Side chain replacements in a nanobody against a response regulator

The target is a response regulator from Flavobacteriaceae, or possibly one domain of it. The site we consider is mostly loops, including the start of the chain, with a little helix and strand.

Target sequence: MELQKLHLMLADDDSDDCEFFQEAVDEISEKCNLTIVNNGVELMKFLESETANLPHIIFLDLNMPRKSGMECMAEIKASARLDHIPIIVYSTSLDQAVVNELYQLGALHYIQKPAEFTSIKKVIEKALILFKDAKLPSRSKEHFIIQP

Starting nanobody: EVQLVESGGGVVQPGRSLRLSCAASGFTISDVRMHWVRQAPGKGLEWIGNIEQGGSTNYNPSLKSLVTISRDDSTNTLYLQMNSLRAEDTAIYYCARGPGPYFLDGEFGFYGLSWGKGTLVTVSS

Here is the predicted structure of the unmutated complex.
């Protein structure tokens, strides 16, 4: 049978950020599938669908309309069906209180959105490398923030 | 509390079959992807296969003809049937829940969030 492609999900309401993310993913690997949703309501609707193929990784923007990334994070981590999906926060903010709260809620990593495309590609590449060799996923506060 | 307890391991002769079990508690096994993974002595993890929420199965191509994964939702138990066992099948066998393995640039990636303690299978004459 065919092997599963890596299924990435991006939840982000900014169309430019979504376009840059898509372009970066396309340059990194042609064998990734990217699903983009533009707000927290759409994200939760996708994840709660009985027919949805759940993503391997969610990149989650915090500032989205209808339902924030923080609200989505809390709901996903409270769901026995969904709490196994790694969440990487992908946000313009670097407020330490927010970063600490997301670590405590169980986010795997935090990425501050870079301004330049080459840096966007680098942070995505670093995030994907973490999934190649892990025997057990290891959350550490020292490596929580990913930088270019 | 999520717990996964594997059983059924032991010493078996080459050519024989063995069925491993994984009893799950703290969650409903049909709600998530469940996997079997093994680690031979001195080697890295090798993904064996999984069962999706809807019951469909996927297998490592190198093991596909030798293994079968199934699930009993009424007992919340995952199974691994292994046939025609060989010495190289000696390993610790784990069940895991998580988004599980994917194929990226010619390599398997694997990410598991909850793991069992493992059960040792030794294939020797």
């Amino acid at each position: 049978m065919e092997l599963q492609k890596l299924h990435l999900m991006l939840a982000d309401d900014d169309s430019d950020d979504c376009e840059f993310f898509q372009e970066a993913v396309d340059e990194i690997s042609e064998k990734c599938n990217l699903t983009i949703v533009n707000n927290g309501v759409e994200l939760m609707k996708f994840l709660e669908s009985e027919t949805a193929n759940l993503p391997h990784i969610i990149f989650l923007d915090l500032n989205m309309p209808r339902k924030s990334g923080m609200e989505c994070m809390a709901e996903i981590k409270a769901s026995a069906r969904l709490d196994h999906i790694p969440i990487i926060v992908y946000s313009t903010s670097l407020d330490q209180a927010v970063v600490n709260e997301l670590y405590q809620l169980g986010a795997l990593h935090y990425i501050q959105k870079p301004a330049e495309f080459t840096s966007i590609k680098k942070v995505i590449e670093k995030a994907l490398i973490l999934f190649k060799d892990a025997k057990l996923p290891s959350r550490s506060k020292e490596h929580f923030i990913i930088q270019p | 509390e999520v717990q996964l307890v594997e059983s059924g391991g032991g010493v078996v002769q080459p050519g024989r079959s063995l069925r491993l079990s994984c009893a799950a508690s703290g969650f409903t096994i049909s709600d998530v992807r469940m996997h079997w993974v093994r680690q031979a002595p001195g080697k890295g993890l090798e993904w064996i296969g999984n069962i999706e929420q809807g019951g469909s199965t996927n297998y490592n191509p190198s093991l596909k003809s030798l293994v079968t994964i199934s699930r009993d939702d009424s007992t919340n138990t995952l199974y691994l049937q292994m046939n025609s066992l060989r010495a190289e099948d000696t390993a610790i066998y784990y069940c895991a829940r998580g988004p599980g393995p994917y194929f990226l640039d010619g390599e398997f990636g694997f990410y598991g969030l909850s793991w069992g303690k493992g059960t040792l299978v030794t294939v020797s004459s």

Every structure and every change in binding here comes from computation, and none has been checked by experiment. Residues are numbered sequentially along each chain, without an antibody scheme. All replacements are in the binder, and each mutant is built on, and compared with, the best design so far.

1. Does glycine 109 to proline, in CDR3, leave predicted binding increased, decreased or unchanged? Decreased. Neither the start nor the mutant can be placed reliably on the target, so contacts cannot tell us why. Proline may restrict a backbone that needs some freedom.

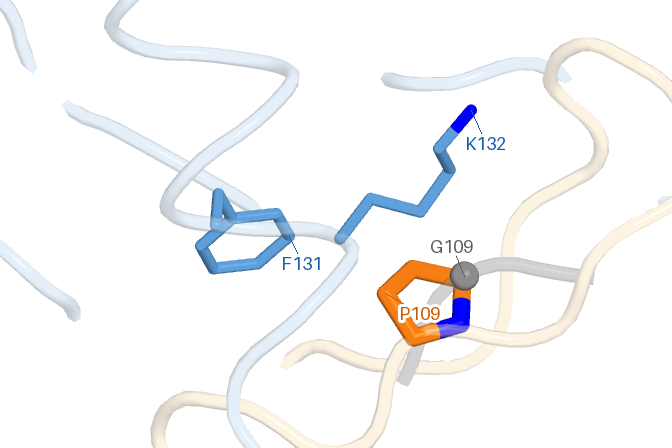
Glycine 109 to proline, with the old residue in gray, the new in orange, and target Phe131 and Lys132 in blue. Here and below, any dashes link polar atoms that lie close in one sampled model; some don't hold up in repeat predictions, and the text doesn't count them.

2. Is tyrosine 102 to tryptophan, also in CDR3, harmful or helpful to the modelled complex? Neither; it is roughly neutral. One aromatic side chain replaces another, the binder's position remains uncertain, and we keep the starting design.

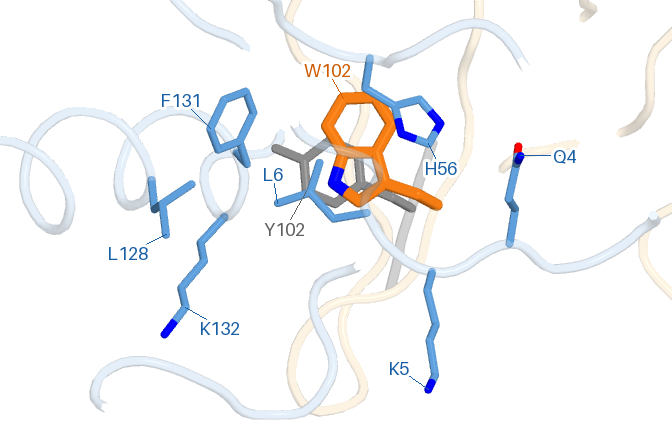
Tyrosine 102 to tryptophan, with target Leu6, His56 and Phe131.

3. Where does a mutant with proline 99 to alanine, aspartate 105 to glycine, phenylalanine 110 to tyrosine and leucine 113 to alanine land in the predictions? On par with the start. These CDR3 replacements yield no dependable placement to interpret, and none is kept.

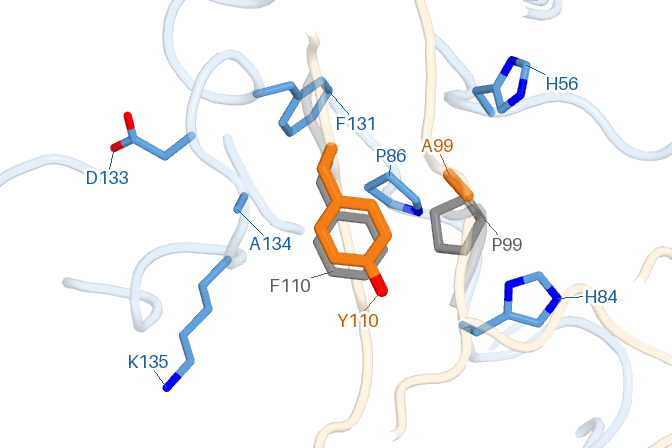
Proline 99 to alanine and phenylalanine 110 to tyrosine, with target His56, Pro86 and Ala134.

4. True or false: phenylalanine 103 to aspartate, in CDR3, weakens predicted binding? False, it strengthens it, and this becomes the best design so far. The binder now takes a defined position, with Asp103 resting against target Leu3, making a backbone-to-backbone hydrogen bond with target Gln4 and a salt bridge with target Lys31. Because backbone bonding needs no particular side chain, removing the bulky ring may matter as much as adding the charge.

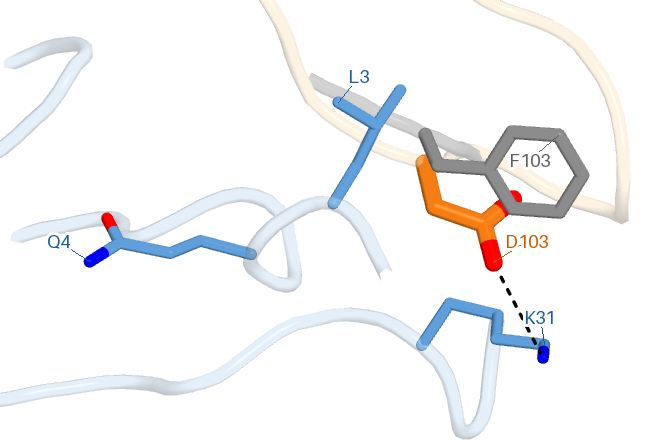
Phenylalanine 103 to aspartate, with target Leu3, Gln4 and Lys31.

5. After tyrosine 102 to leucine, does predicted binding go down? Yes, sharply. Binder Tyr102 lies against target Leu6, His56 and Phe131 and hydrogen bonds to the backbone of that phenylalanine. With leucine, the binder has no settled position. Leucine lacks both ring and hydroxyl, so hydrophobicity alone seems insufficient.

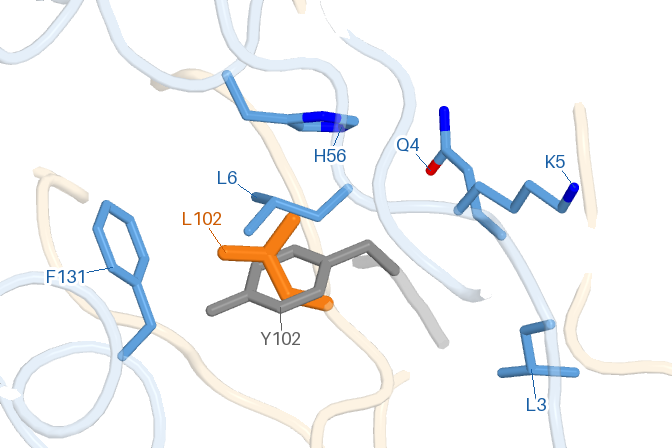
Tyrosine 102 to leucine, with target Leu6, His56 and Phe131.

6. How would you classify predicted binding after tyrosine 102 to isoleucine: increased, decreased or unchanged? Greatly decreased. The defined placement again disappears. Isoleucine branches close to the backbone and probably cannot reproduce the reach or flat face that tyrosine offers the target.

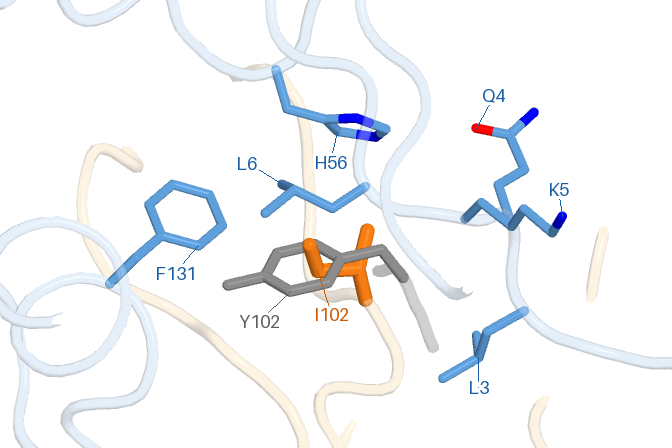
Tyrosine 102 to isoleucine, with target Leu6, His56 and Phe131.

7. Does tyrosine 102 to lysine help or harm the modelled complex? It harms it badly, leaving no reliable arrangement. Lysine has length and can donate hydrogen bonds, but a flexible, charged chain probably suits this largely nonpolar patch poorly. Tyrosine stays.

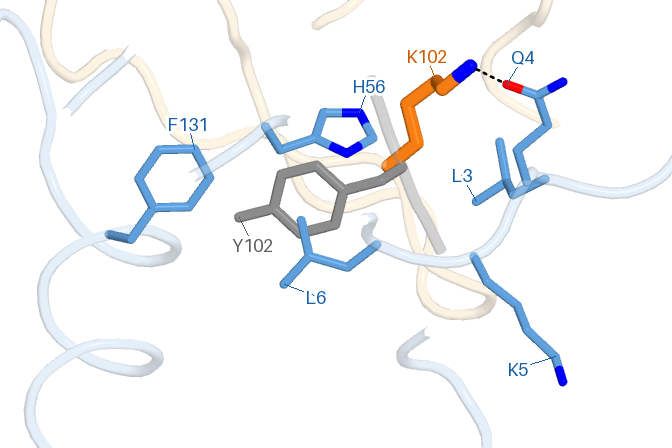
Tyrosine 102 to lysine, with target Leu6, His56 and Phe131.

8. Where do the predictions put aspartate 31 to glutamate, valine 32 to threonine, glycine 109 to serine and phenylalanine 110 to aspartate, taken together? Far below the best design so far. Beforehand, binder Val32 in CDR1 grazes target His84 and binder Phe110 covers target Ala134, while the other two make no lasting contact. Afterward the placement is uncertain. Putting a charge at a nonpolar contact may hurt, but no replacement is isolated.

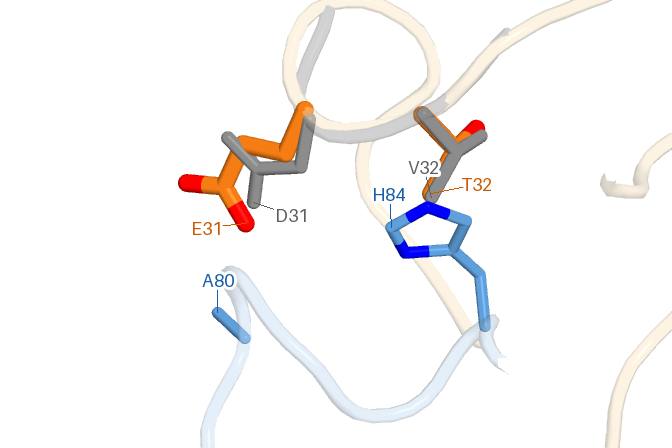
Valine 32 to threonine and aspartate 31 to glutamate, laid onto the earlier design's pose, with target Ala80 and His84.

9. True or false: glycine 100 to serine, in CDR3, makes a weaker predicted binder? True. The glycine only brushes target His56, yet with serine the complex is no longer well defined. The loop may need glycine's small size or its unusual backbone angles here.

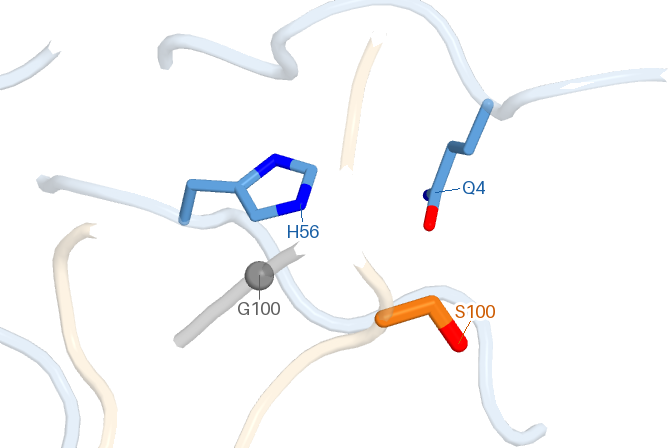
Glycine 100 to serine, with target Gln4 and His56.

10. Does predicted binding fall with valine 32 to lysine, arginine 33 to glycine, proline 99 to alanine and leucine 104 to alanine? Yes, it falls. Binder Pro99 originally sits against target His56 and Pro86, and binder Leu104 against target Lys132, while the two CDR1 residues make little or no contact. The mutant cannot be placed confidently. Trimming the CDR3 side chains may cost useful packing, though we cannot apportion blame.

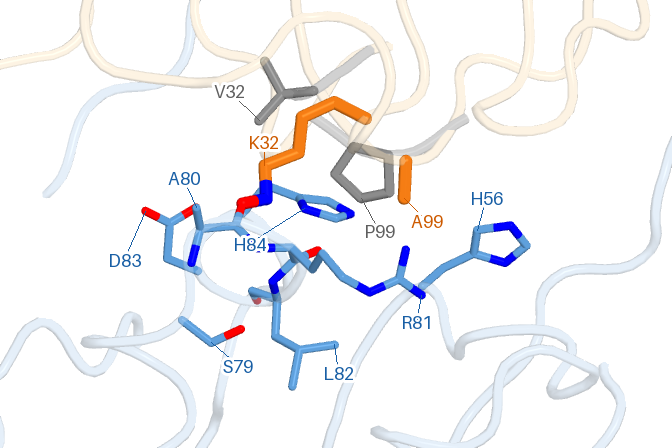
Valine 32 to lysine and proline 99 to alanine, with target His56, Arg81 and His84.

11. Is predicted binding increased, decreased or unchanged by aspartate 103 to isoleucine, glycine 109 to tyrosine, glycine 112 to isoleucine and leucine 113 to alanine? Increased, and all four carry forward. Binder Tyr109 meets target Ile129, Phe131 and Lys132, where glycine had no steady partner. Binder Ile103 stays against target Leu3 but gives up the aspartate's backbone bond and salt bridge. Binder Ala113 keeps target His84 while losing target Pro86, and binder Ile112 holds no contact. Elsewhere, binder Asp31 gains packing against target Arg81. New packing may outweigh the lost polar bonds, but the credit belongs to the group.

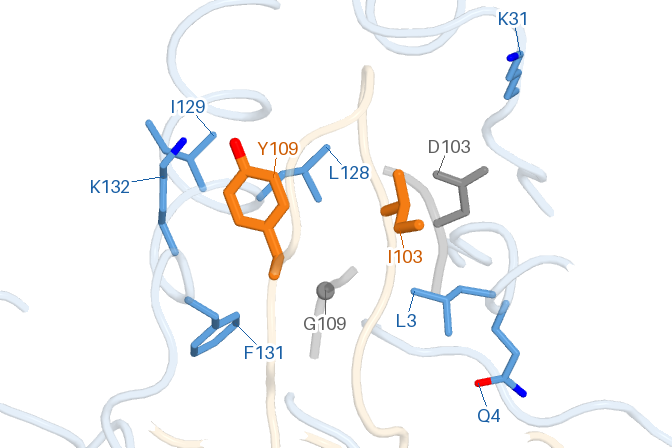
Aspartate 103 to isoleucine and glycine 109 to tyrosine, with target Leu3, Ile129, Phe131 and Lys132.

12. Are aspartate 31 to tyrosine, glutamine 53 to phenylalanine, tyrosine 102 to tryptophan and tyrosine 109 to asparagine together helpful or harmful to the modelled complex? Harmful. Binder position 31 loses its salt bridge to target Arg81, and binder Phe53 in CDR2 only skims the surface. Binder Trp102 touches target Leu6 and His56 but lacks the tyrosine's hydrogen bond to the backbone of target Leu128. The smaller Asn109 retains only target Lys132. Any of these losses could contribute.

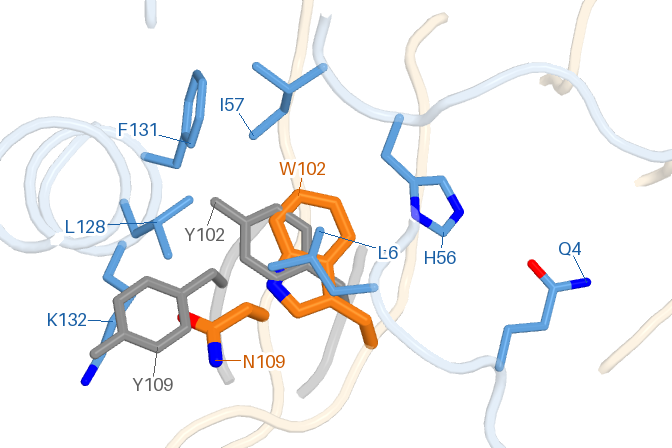
Tyrosine 102 to tryptophan and tyrosine 109 to asparagine, with target Leu6, His56, Leu128 and Lys132.

13. Where is a mutant with phenylalanine 27 to tryptophan, isoleucine 103 to aspartate, phenylalanine 108 to leucine and tyrosine 109 to glycine predicted to land? Above the best design so far, which it replaces. The binder shifts, and its Asp103 regains the backbone bond with target Gln4, without the salt bridge. Binder Leu108 keeps the contact with target Leu3, while binder Trp27 and Gly109 have no steady partners. The binder's Pro99 now reaches target His84, its Gly100 backbone bonds to target His56, and its Leu104 returns to target Lys132. A better seated CDR3 may compensate for losing the tyrosine's packing and some CDR1 contacts.

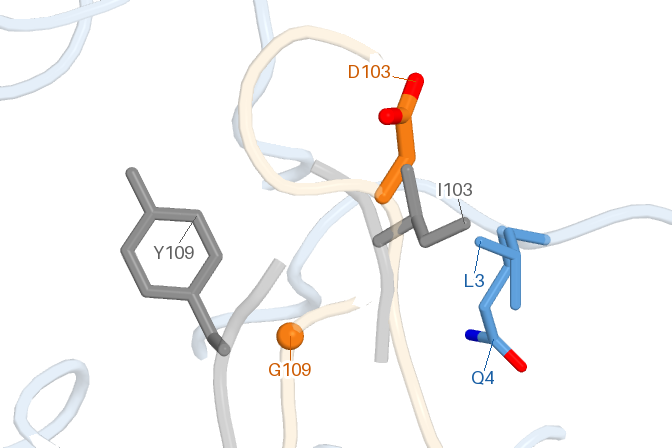
Tyrosine 109 to glycine and isoleucine 103 to aspartate, with the old binder laid onto the new pose beside target Leu3 and Gln4.

14. True or false: asparagine 58 to phenylalanine, arginine 97 to histidine, aspartate 103 to valine and tyrosine 111 to glutamine weaken predicted binding? True, and by a lot. Binder Arg97 forms a salt bridge with target Asp83 and a hydrogen bond to the backbone of target Ala80; the shorter histidine just leans on target His84. Binder Tyr111 spans target Pro86, Leu108 and Phe131, whereas glutamine keeps only the last. The binder shifts, and these losses plausibly dominate, although its Phe58 still meets target Met1 and its Val103 adds a backbone bond with target Leu6.

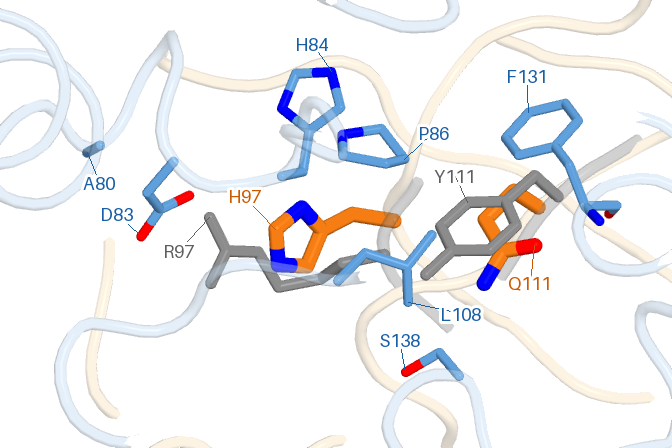
Tyrosine 111 to glutamine and arginine 97 to histidine, with target Ala80, Asp83, Pro86 and Phe131.

15. Does proline 99 to alanine, by itself, bring predicted binding down? Yes, it does. Proline contacts target His56 and His84, while alanine reaches only the former, and neighboring binder Gly100 loses its hydrogen bond. A new salt bridge from binder Asp105 to target Lys132 does not make up the difference. The proline ring probably both fills space and shapes the loop.

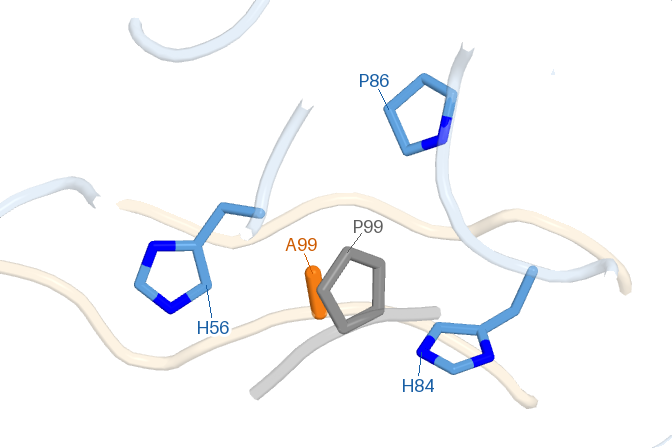
Proline 99 to alanine, with target His56, His84 and Pro86.

16. Do leucine 104 to glycine, leucine 108 to proline, tyrosine 111 to phenylalanine and isoleucine 112 to glycine raise predicted binding, lower it or leave it unchanged? They lower it. In a shifted complex, binder Phe111 touches a broad patch including target Leu6, Ile57 and Leu128, binder Gly112 bonds to the backbone of target Phe131, and binder Pro108 stays on target Leu3. However, position 104 leaves target Lys132, binder Arg97 and Gly100 lose hydrogen bonds, and binder Tyr102 parts from target Phe131. The new contacts seem to come at the expense of more useful ones.

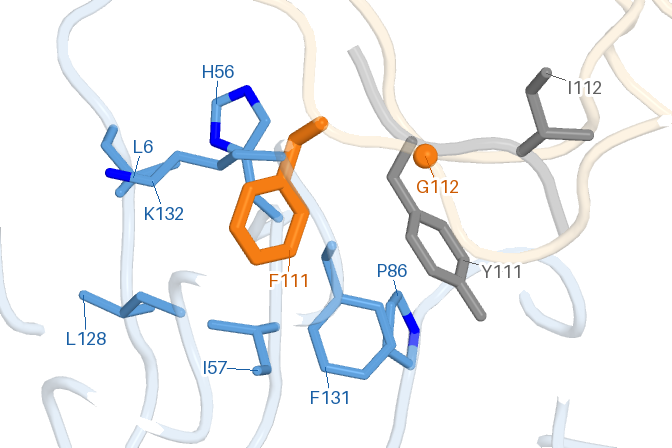
Tyrosine 111 to phenylalanine and isoleucine 112 to glycine, with target Leu6, Ile57, Leu128 and Phe131.

17. Is the modelled complex helped or harmed by arginine 33 to threonine, glutamine 53 to tyrosine, glycine 100 to histidine and glycine 106 to tryptophan? Severely harmed. Binder positions 33, 53 and 106 make at most glancing contacts before or after, and binder His100 preserves the backbone bond to target His56. The contacts do not explain this drop, though losing glycine 100 is a suspect, given the serine mutant.

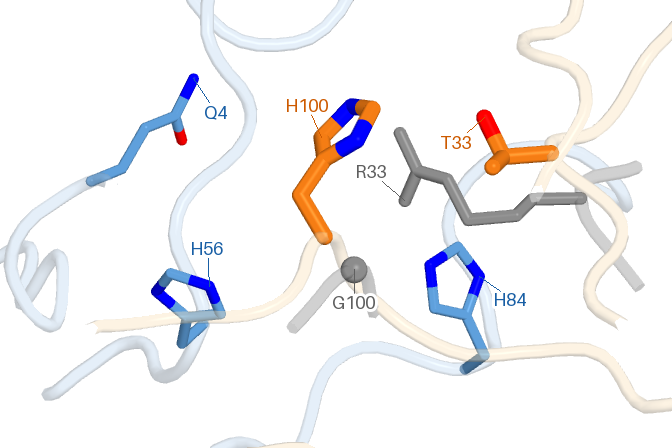
Glycine 100 to histidine and arginine 33 to threonine, with target Gln4, His56 and His84.

The best design overall is mutant 13: EVQLVESGGGVVQPGRSLRLSCAASGWTISDVRMHWVRQAPGKGLEWIGNIEQGGSTNYNPSLKSLVTISRDDSTNTLYLQMNSLRAEDTAIYYCARGPGPYDLDGELGFYIASWGKGTLVTVSS

It differs from the start by phenylalanine 27 to tryptophan, phenylalanine 103 to aspartate, phenylalanine 108 to leucine, glycine 112 to isoleucine and leucine 113 to alanine. Its predicted binding is far better, and its interface is modelled with moderate confidence.

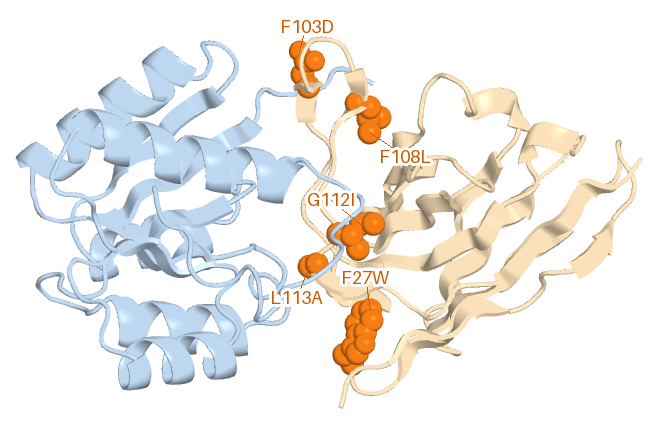
The final complex, with the target pale blue, the binder pale orange and side chains that differ from the start as orange spheres.

What, then, does this target want? The predictions favor an interface carried by CDR3, with binder Trp47 and Asn58 against target Met1 and binder Trp115 against target Pro137. Single replacements give the clearest guidance: tyrosine at 102 against target Leu6, His56 and Phe131, proline at 99 and glycine at 100 beside target His56, and aspartate over phenylalanine at 103, where the backbone pairs with target Gln4. Isoleucine at 103 also appears in an improved mutant, so the charge seems optional.

Grouped replacements suggest, less firmly, keeping arginine at 97 for target Asp83, tyrosine at 111 for the patch around target Pro86, and nonpolar side chains at 104, 108 and 110. The predictions disfavor aliphatic or positively charged replacements at 102, a side chain at 100, and added contacts that displace the loop's existing ones.